Client: The difficulty here is a surface with two characters: an exposed strand edge rich in arginine, which offers backbone hydrogen bonds and positive charge, and beside it a helix face lined with leucines, which offers only grease. One small protein has to satisfy both. The target is a DUF1659 domain-containing protein from Syntrophomonadaceae.
Target sequence: MAVTATSLATDLVLVMDNGIGASGQALSQNRTFRSIKVSATDDDVYALAQTLIGLQSKTNNFIQRRNTVELESE
Starting minibinder, 79 residues: DKELSPEELKKLGERFRTLMRMAEKLAEEGEAEEAEEENEEYINFNKKSLAEMVVKELKKLGRSKSAKIIKEMAKAYLQ

Here is the predicted structure of the unmutated complex.
């Protein structure tokens, strides 16, 4: 019995700096770009992220790829 | 000054064109649902939504002339 994985969705998550909270803790805000092709390579997604960061005013802390897959046994 | 210099505007235009081409290459077909939650902003990865985001960011920075230029550039990609 084999389990198969089907890619359903890919999103790019830019974790942006959102200043300092009341307790002095670093705050962040996610900016999520939905509906990127599941076949996009990590290189393409990273280049996209850098292009988007260059068009925004907030400082980027992390670049994350969020993939959703469906698992099914046969 | 809040507004971009001619050189900065040229670089902005180049980055915007690059973004539009990446959207053409990498965007999934169809429209995704819009959602918004606390501490998160969701943007659909398509040429229209991305252009609107760039224009909005420029306006927030007091760069209304540059925002108008990007809006006009976007028309070519949205046909």
């Amino acid at each position: 019995m084999a389990v198969t994985a089907t890619s359903l969705a890919t999103d790019l998550v830019l974790v942006m700096d959102n200043g300092i909270g009341a307790s002095g803790q670093a705050l962040s805000q996610n900016r999520t770009f939905r509906s990127i092709k599941v076949s996009a390579t990590d290189d393409d997604v990273y280049a996209l992220a850098q292009t988007l960061i260059g068009l925004q005013s907030k400082t980027n802390n992390f670049i994350q790829r969020r993939n959703t897959v469906e698992l099914e046994s046969e | 000054d809040k507004e971009l210099s001619p050189e900065e505007l040229k670089k902005l235009g180049e980055r915007f064109r690059t973004l539009m081409r990446m959207a053409e290459k990498l965007a999934e077909e169809g429209e995704a649902e819009e959602a918004e939650e606390e501490n998160e902003e969701y943007i659909n990865f398509n040429k229209k939504s991305l252009a609107e985001m760039v224009v909005k960011e420029l306006k927030k920075l007091g760069r209304s002339k540059s925002a108008k230029i990007i809006k006009e550039m976007a028309k070519a990609y949205l046909q």

Consultant: One caution applies throughout: the structures and the binding effects all come from a prediction model, so they are reasonable guesses and not measurements. In the starting model, the binder's first helix lies along the target's leucines, its short strand pairs with the target's Asn30 to Arg34 stretch, and its second helix covers Phe33 and Leu55.

Client: Take A27V + E41R first. Ala27, in the loop after the binder's first helix, only grazes the target's Ser35 and Lys37. Glu41, in the binder's strand, pairs through its backbone with Asn30 and Thr32, and its side chain forms a salt bridge with Arg31. Does this variant gain or lose affinity for the target?

Consultant: It is predicted to lose affinity, so the starting design stays the best. Val27 touches the target as lightly as alanine did. Arg41 keeps the strand pairing but puts a positive charge near the target's Arg31 where there was a negative one. That repulsion is a likely reason, though the two substitutions aren't separated.

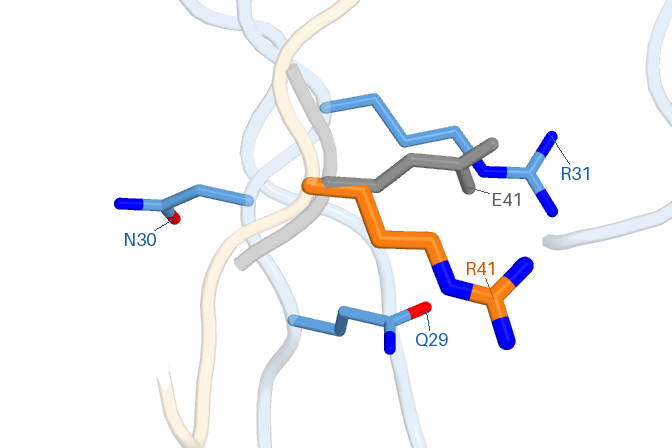
Close-up of E41R beside the target's Gln29, Asn30 and Arg31, with the old side chain gray, the new one orange and the target blue. Each close-up shows one of several predicted models, with close polar atoms joined by dashes; the description keeps to bonds found in a majority of the models.

Client: Next, Y42Q + M53V, again on the starting design. Tyr42, in the strand, lies against the target's Thr32 and Arg34. Met53, in the second helix, covers Phe33. Is this a gain-of-affinity pair?

Consultant: No, predicted affinity falls, and the starting design stays in place. Gln42 still touches Thr32 and Arg34, but without an aromatic ring. Val53 is too short to keep hold of Phe33. Lost bulk at both positions is a plausible cause, in unknown shares.

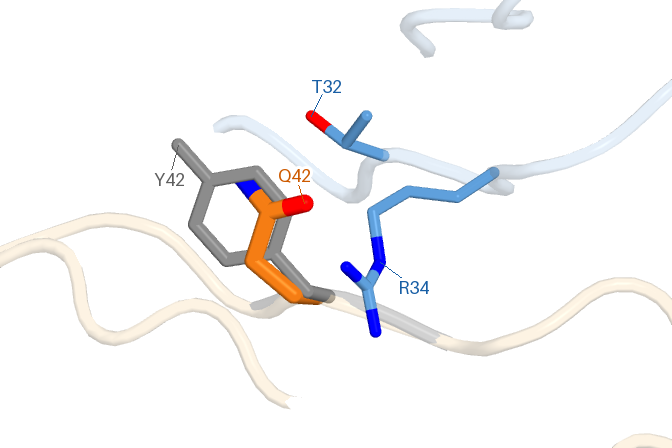
Close-up of Y42Q beside the target's Thr32 and Arg34.

Client: What about E33Y + E41L? Glu33, in a loop, makes a backbone hydrogen bond to the target's Arg34, and Glu41 has the pairing and the Arg31 salt bridge already described. Is complex formation favoured or disfavoured?

Consultant: Neither; formation is predicted to be about as likely as before, and the best design is unchanged. Tyr33 rests against Arg34 in place of the hydrogen bond. Leu41 keeps the strand pairing and touches Arg31, with no salt bridge. Either the salt bridge matters little or one substitution offsets the other; the pair can't say which.

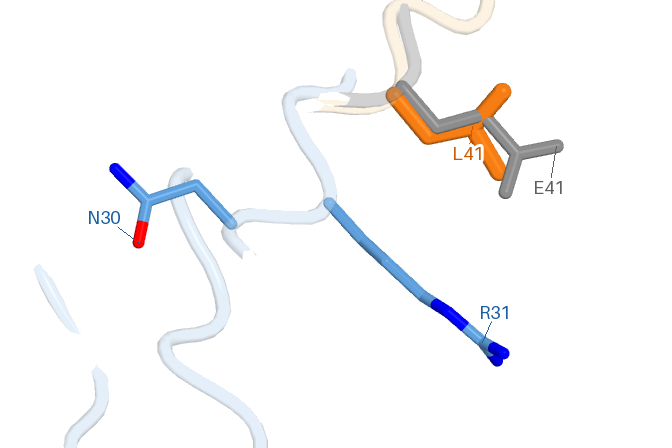
Close-up of E41L beside the target's Asn30 and Arg31.

Client: Then E41W + E57D. Glu41 is as before, and Glu57, in the second helix, forms its own salt bridge with the target's Arg31. Harmful or helpful to the complex?

Consultant: Harmful, according to the model, so the starting design remains the best so far. Trp41 keeps the pairing and lies on Arg31, while Asp57 keeps its salt bridge. Elsewhere, Asn39 loses its backbone bond to the target's Asn30 and Leu61 leaves Ser57. Tryptophan's size may disturb this edge, but that is only an inference from a double change.

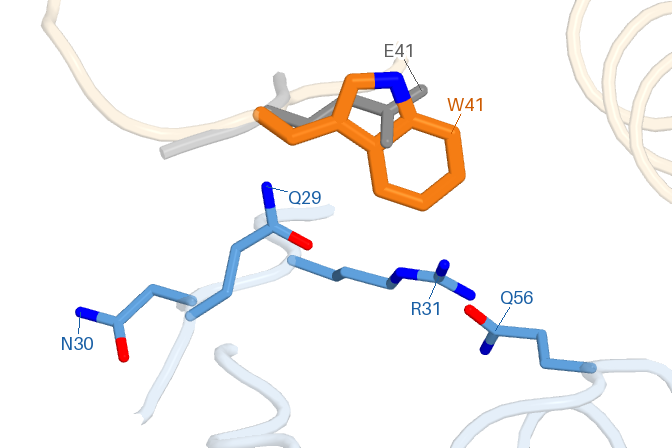
Close-up of E41W beside the target's Gln29, Asn30, Arg31 and Gln56.

Client: Now E33K + Y42E. Glu33 gives its backbone hydrogen bond to Arg34, and Tyr42 covers Thr32 and Arg34. Does binding survive intact?

Consultant: No, it is predicted to weaken, and the best design doesn't change. Lys33 has only slight contact with Arg34. Glu42 stays against Thr32 and Arg34 and even gains a salt bridge with Arg34. That gain evidently doesn't pay for the rest, and a lysine near an arginine is an unfavourable match of charge.

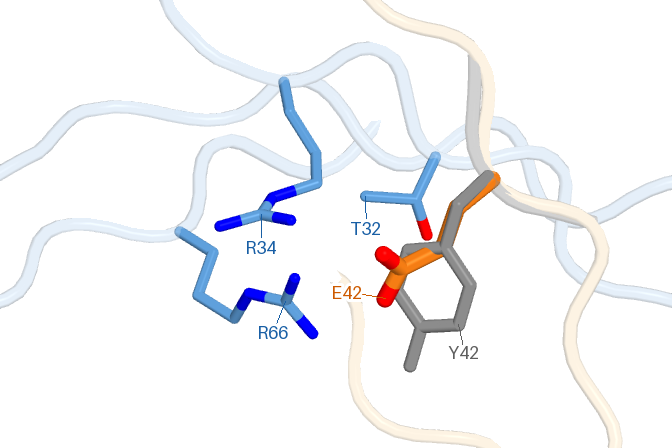
Close-up of Y42E beside the target's Thr32, Arg34 and Arg66.

Client: On to the first helix, with L12R + R15K. Leu12 just reaches the target's Leu55. Arg15 lies over Gly54 and Leu55, and its side chain hydrogen-bonds to the backbone of Gly54. What's the verdict?

Consultant: Unfavourable, with weaker predicted binding; the starting design still leads. Lys15 keeps the contacts with Gly54 and Leu55 but loses the hydrogen bond. Arg12 only skims the same two residues, and a charged group gains little beside a leucine. Either change could be responsible.

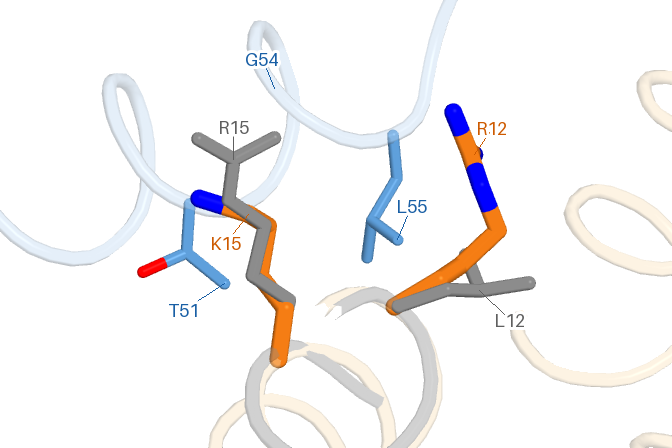
Close-up of R15K and L12R beside the target's Thr51, Gly54 and Leu55.

Client: Consider E40N + M53W. Glu40, in the strand, lies against the target's Asn30, and Met53 covers Phe33. Does this variant gain or lose affinity?

Consultant: It is predicted to gain affinity, and it becomes the best design so far. Trp53 reaches Phe33, Leu52 and Gln56, a much wider footprint than methionine's. Asn40 now hydrogen-bonds to Thr32. The large aromatic surface probably helps, though asparagine may contribute too.

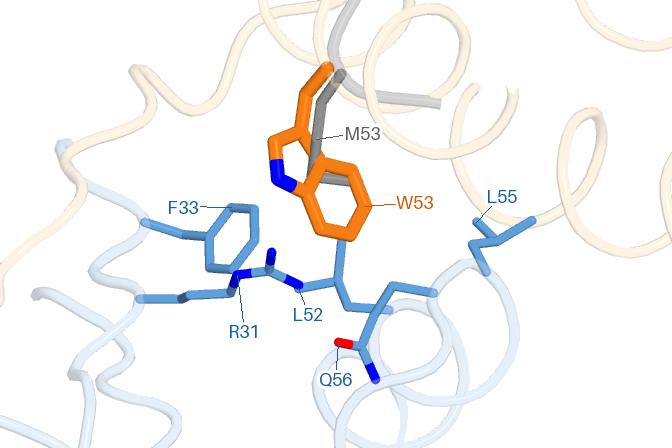
Close-up of M53W beside the target's Arg31, Phe33, Leu52, Leu55 and Gln56.

Client: With Asn40 and Trp53 carried forward, try L12F + Y42E. Leu12 still just reaches Leu55, and Tyr42 still covers Thr32 and Arg34. Is this a gain-of-affinity pair?

Consultant: No, predicted affinity is about unchanged, so the Asn40 and Trp53 design stays the best. Phe12 now sits firmly against Leu55. Glu42 forms a salt bridge with Arg34 but leaves Thr32. A gain at one end may be cancelling a loss at the other, which the pair alone can't show.

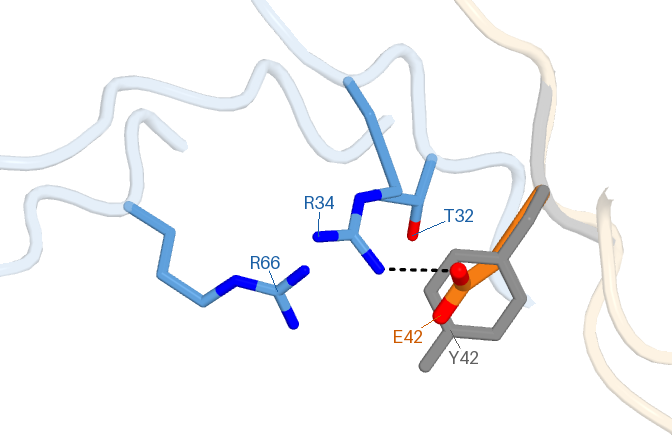
Close-up of Y42E, made together with L12F, beside the target's Thr32, Arg34 and Arg66.

Client: So test Y42E by itself on that same best design, where Tyr42 touches Thr32 and Arg34. Is complex formation favoured or disfavoured?

Consultant: Disfavoured, in the model's estimate, and the best design stays as it was. Glu42 keeps contact with Arg34 but not with Thr32, and this time no salt bridge appears. Opposite charge looks right for an arginine on paper, yet the lost aromatic surface probably costs more.

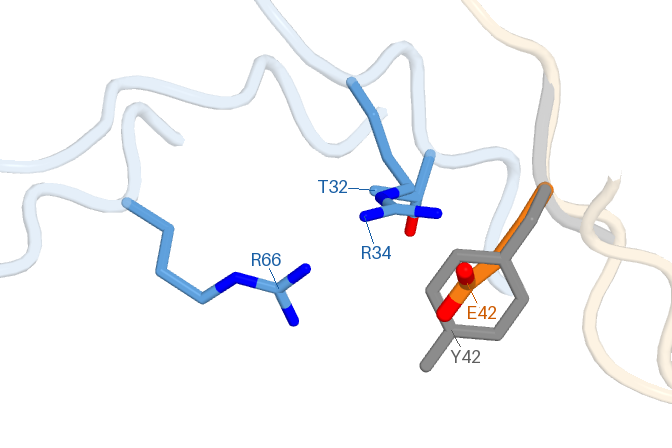
Close-up of Y42E as a single substitution beside the target's Thr32, Arg34 and Arg66.

Client: Back to the first helix, with L19Y alone. Leu19 sits against the target's Leu52 and Leu55. Harmful or helpful?

Consultant: Harmful, and by a large predicted margin, so the best design is kept. Tyr19 touches Thr51 and Leu52, and its side chain hydrogen-bonds to the backbone of Thr51, but it loses Leu55. Tyrosine is probably too big and too polar for a spot between leucines, and one new hydrogen bond doesn't make up for that.

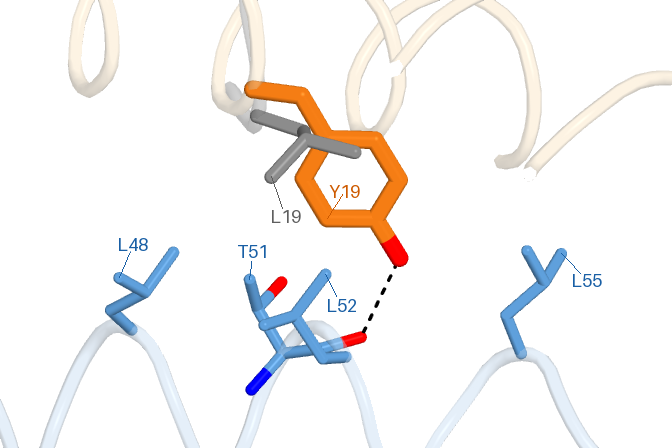
Close-up of L19Y beside the target's Leu48, Thr51, Leu52 and Leu55.

Client: K25R + I43V looks gentler. Lys25, in the first helix, has a salt bridge with the target's Asp44 and a backbone hydrogen bond to Lys37. Ile43, in the strand, pairs with Thr32 and Arg34 and covers Phe33. Does binding survive intact?

Consultant: Yes, it is predicted to be about as strong as before, which leaves the best design where it was. Arg25 and Val43 keep every one of those contacts. Each swap preserves the chemistry: positive for positive, and branched and greasy for the same.

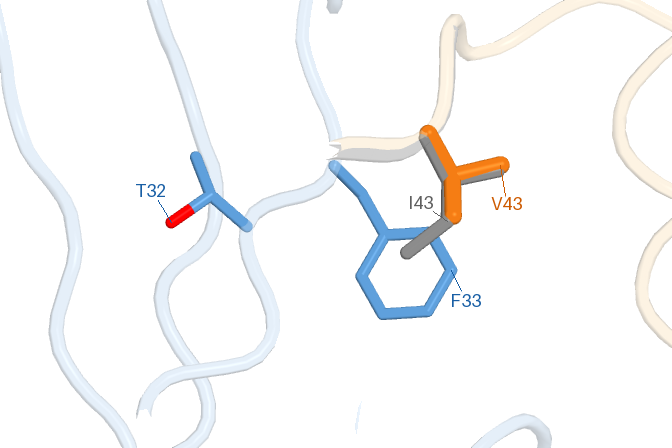
Close-up of I43V beside the target's Thr32 and Phe33.

Client: Now L12F without any partner. Leu12 still has only its light touch on Leu55. What's the verdict?

Consultant: Favourable: predicted binding improves, and Phe12 joins Asn40 and Trp53 in the best design so far. The ring settles on Leu55, and Val54 in the second helix now touches that leucine as well. More greasy surface on a greasy residue is the likely reason. It also suggests that Phe12 was offsetting Glu42 in the earlier pair.

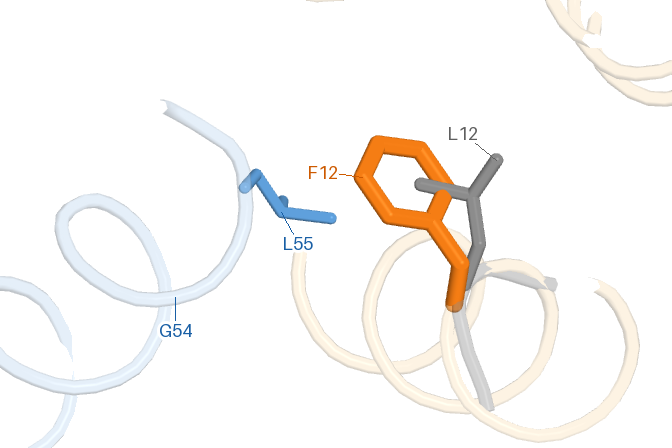
Close-up of L12F beside the target's Gly54 and Leu55.

Client: On that design, N40S + L61D. Asn40 hydrogen-bonds to Thr32 and lies against Asn30, while Leu61, in the second helix, touches Ser57. Does the variant gain or lose affinity?

Consultant: Neither; predicted affinity is about unchanged, and the best design stands. Ser40 is short and just grazes Asn30, while Asp61 hydrogen-bonds to Ser57. Both spots may be tolerant, or a small loss and a small gain may cancel.

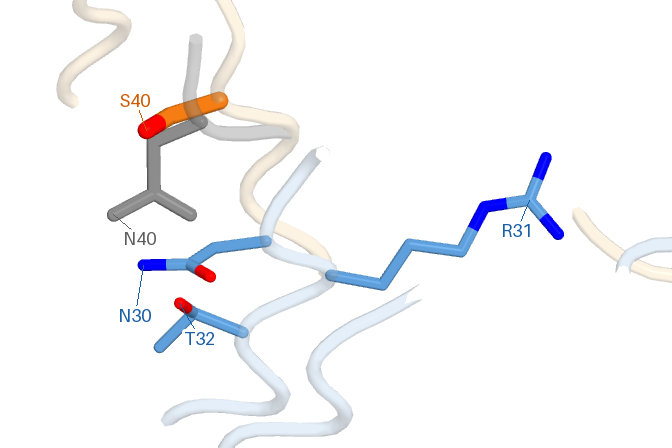
Close-up of N40S beside the target's Asn30, Arg31 and Thr32.

Client: E33Q, then, as a single substitution. Glu33's backbone hydrogen-bonds to the target's Arg34. Is it a gain of affinity?

Consultant: No, it is predicted to reduce affinity, and the best design is unchanged. Gln33 makes the same backbone hydrogen bond, so the contacts don't explain the loss. Removing a negative charge close to Arg34 is one possible reason.

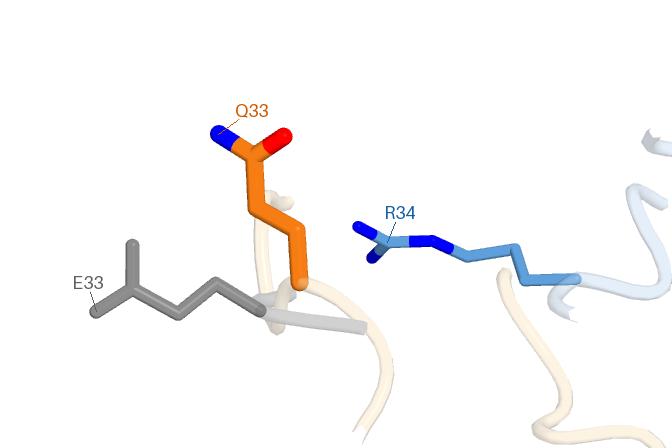
Close-up of E33Q beside the target's Arg34.

Client: Return to the strand with E41V + I43V. Glu41 has its backbone pairing with Asn30 and Thr32 and its salt bridge with Arg31. Ile43 pairs with Thr32 and Arg34 and covers Phe33. Is complex formation favoured or disfavoured?

Consultant: Favoured, the model says, and Val41 and Val43 both enter the best design so far. Val41 keeps the pairing and touches Gln29 as well as Arg31; Val43 holds everything isoleucine held. Since I43V was neutral alongside K25R, the gain more likely comes from position 41, where a compact, greasy side chain seems to suit the strand edge. That isn't proven, as V41 was never tried alone.

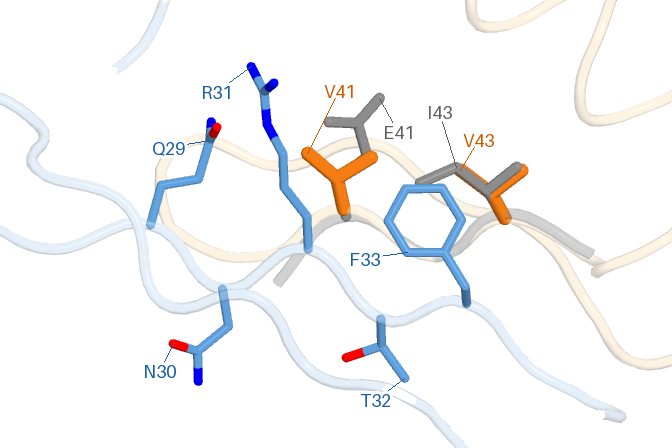
Close-up of E41V and I43V beside the target's Gln29, Asn30, Arg31, Thr32 and Phe33.

Client: And E38K + V41E on top of that? Glu38, in the loop before the strand, makes backbone hydrogen bonds to the target's Asn18 and Gln29. Val41 touches Gln29 and Arg31 and pairs with Asn30 and Thr32. Harmful or helpful?

Consultant: Harmful, with a large predicted loss, so the best design stays as it was. Lys38 loses its hold on the target, and Asn39 loses its backbone bond to Asn30. Glu41 regains the salt bridge with Arg31, which clearly doesn't rescue the complex. The lost backbone bonds probably matter, but the two substitutions can't be weighed separately.

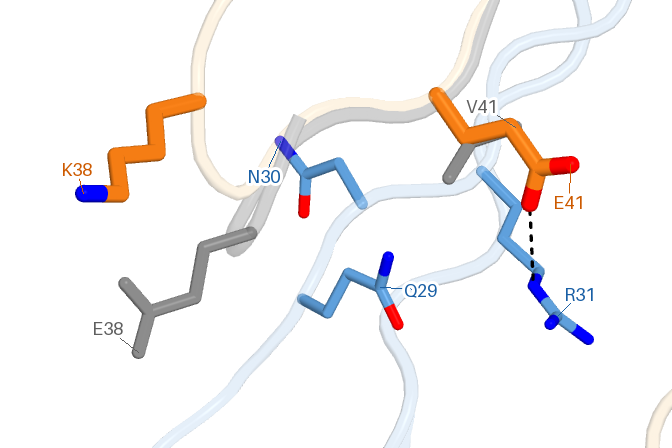
Close-up of V41E and E38K beside the target's Gln29, Asn30 and Arg31.

Client: Which design comes out on top, then?

Consultant: The one carrying L12F, E40N, E41V, I43V and M53W, predicted to bind far better than the starting design.
Final sequence: DKELSPEELKKFGERFRTLMRMAEKLAEEGEAEEAEEENNVYVNFNKKSLAEWVVKELKKLGRSKSAKIIKEMAKAYLQ

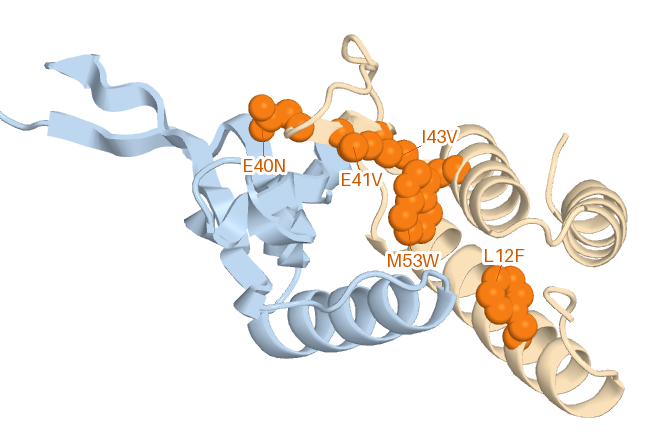
The whole final complex, with the target pale blue, the binder pale orange and the side chains that differ from the start shown as orange spheres.

Client: What does this target want from a binder?

Consultant: The predictions favor grease against the leucines. Position 12 wants a phenylalanine on Leu55, and position 19 a leucine, not a tyrosine. Position 53 appears to want a broad aromatic such as tryptophan over Phe33 and Leu52, though it was tested only with E40N. Arg15 looks worth keeping, but its test was also a double.

Along the strand, the backbone pairing with Asn30, Thr32 and Arg34 is the framework. Position 42 wants its tyrosine: glutamate alone weakens predicted binding, even beside an arginine. Position 43 accepts isoleucine or valine. Position 41 seems to prefer a small, greasy valine, while arginine and tryptophan came with losses in pairs. In the loops, keep Glu33, and probably Glu38 as well.

What to avoid is added positive charge near Arg31 and Arg34, polar groups among the leucines, and the assumption that a new salt bridge or hydrogen bond will repay lost contact area.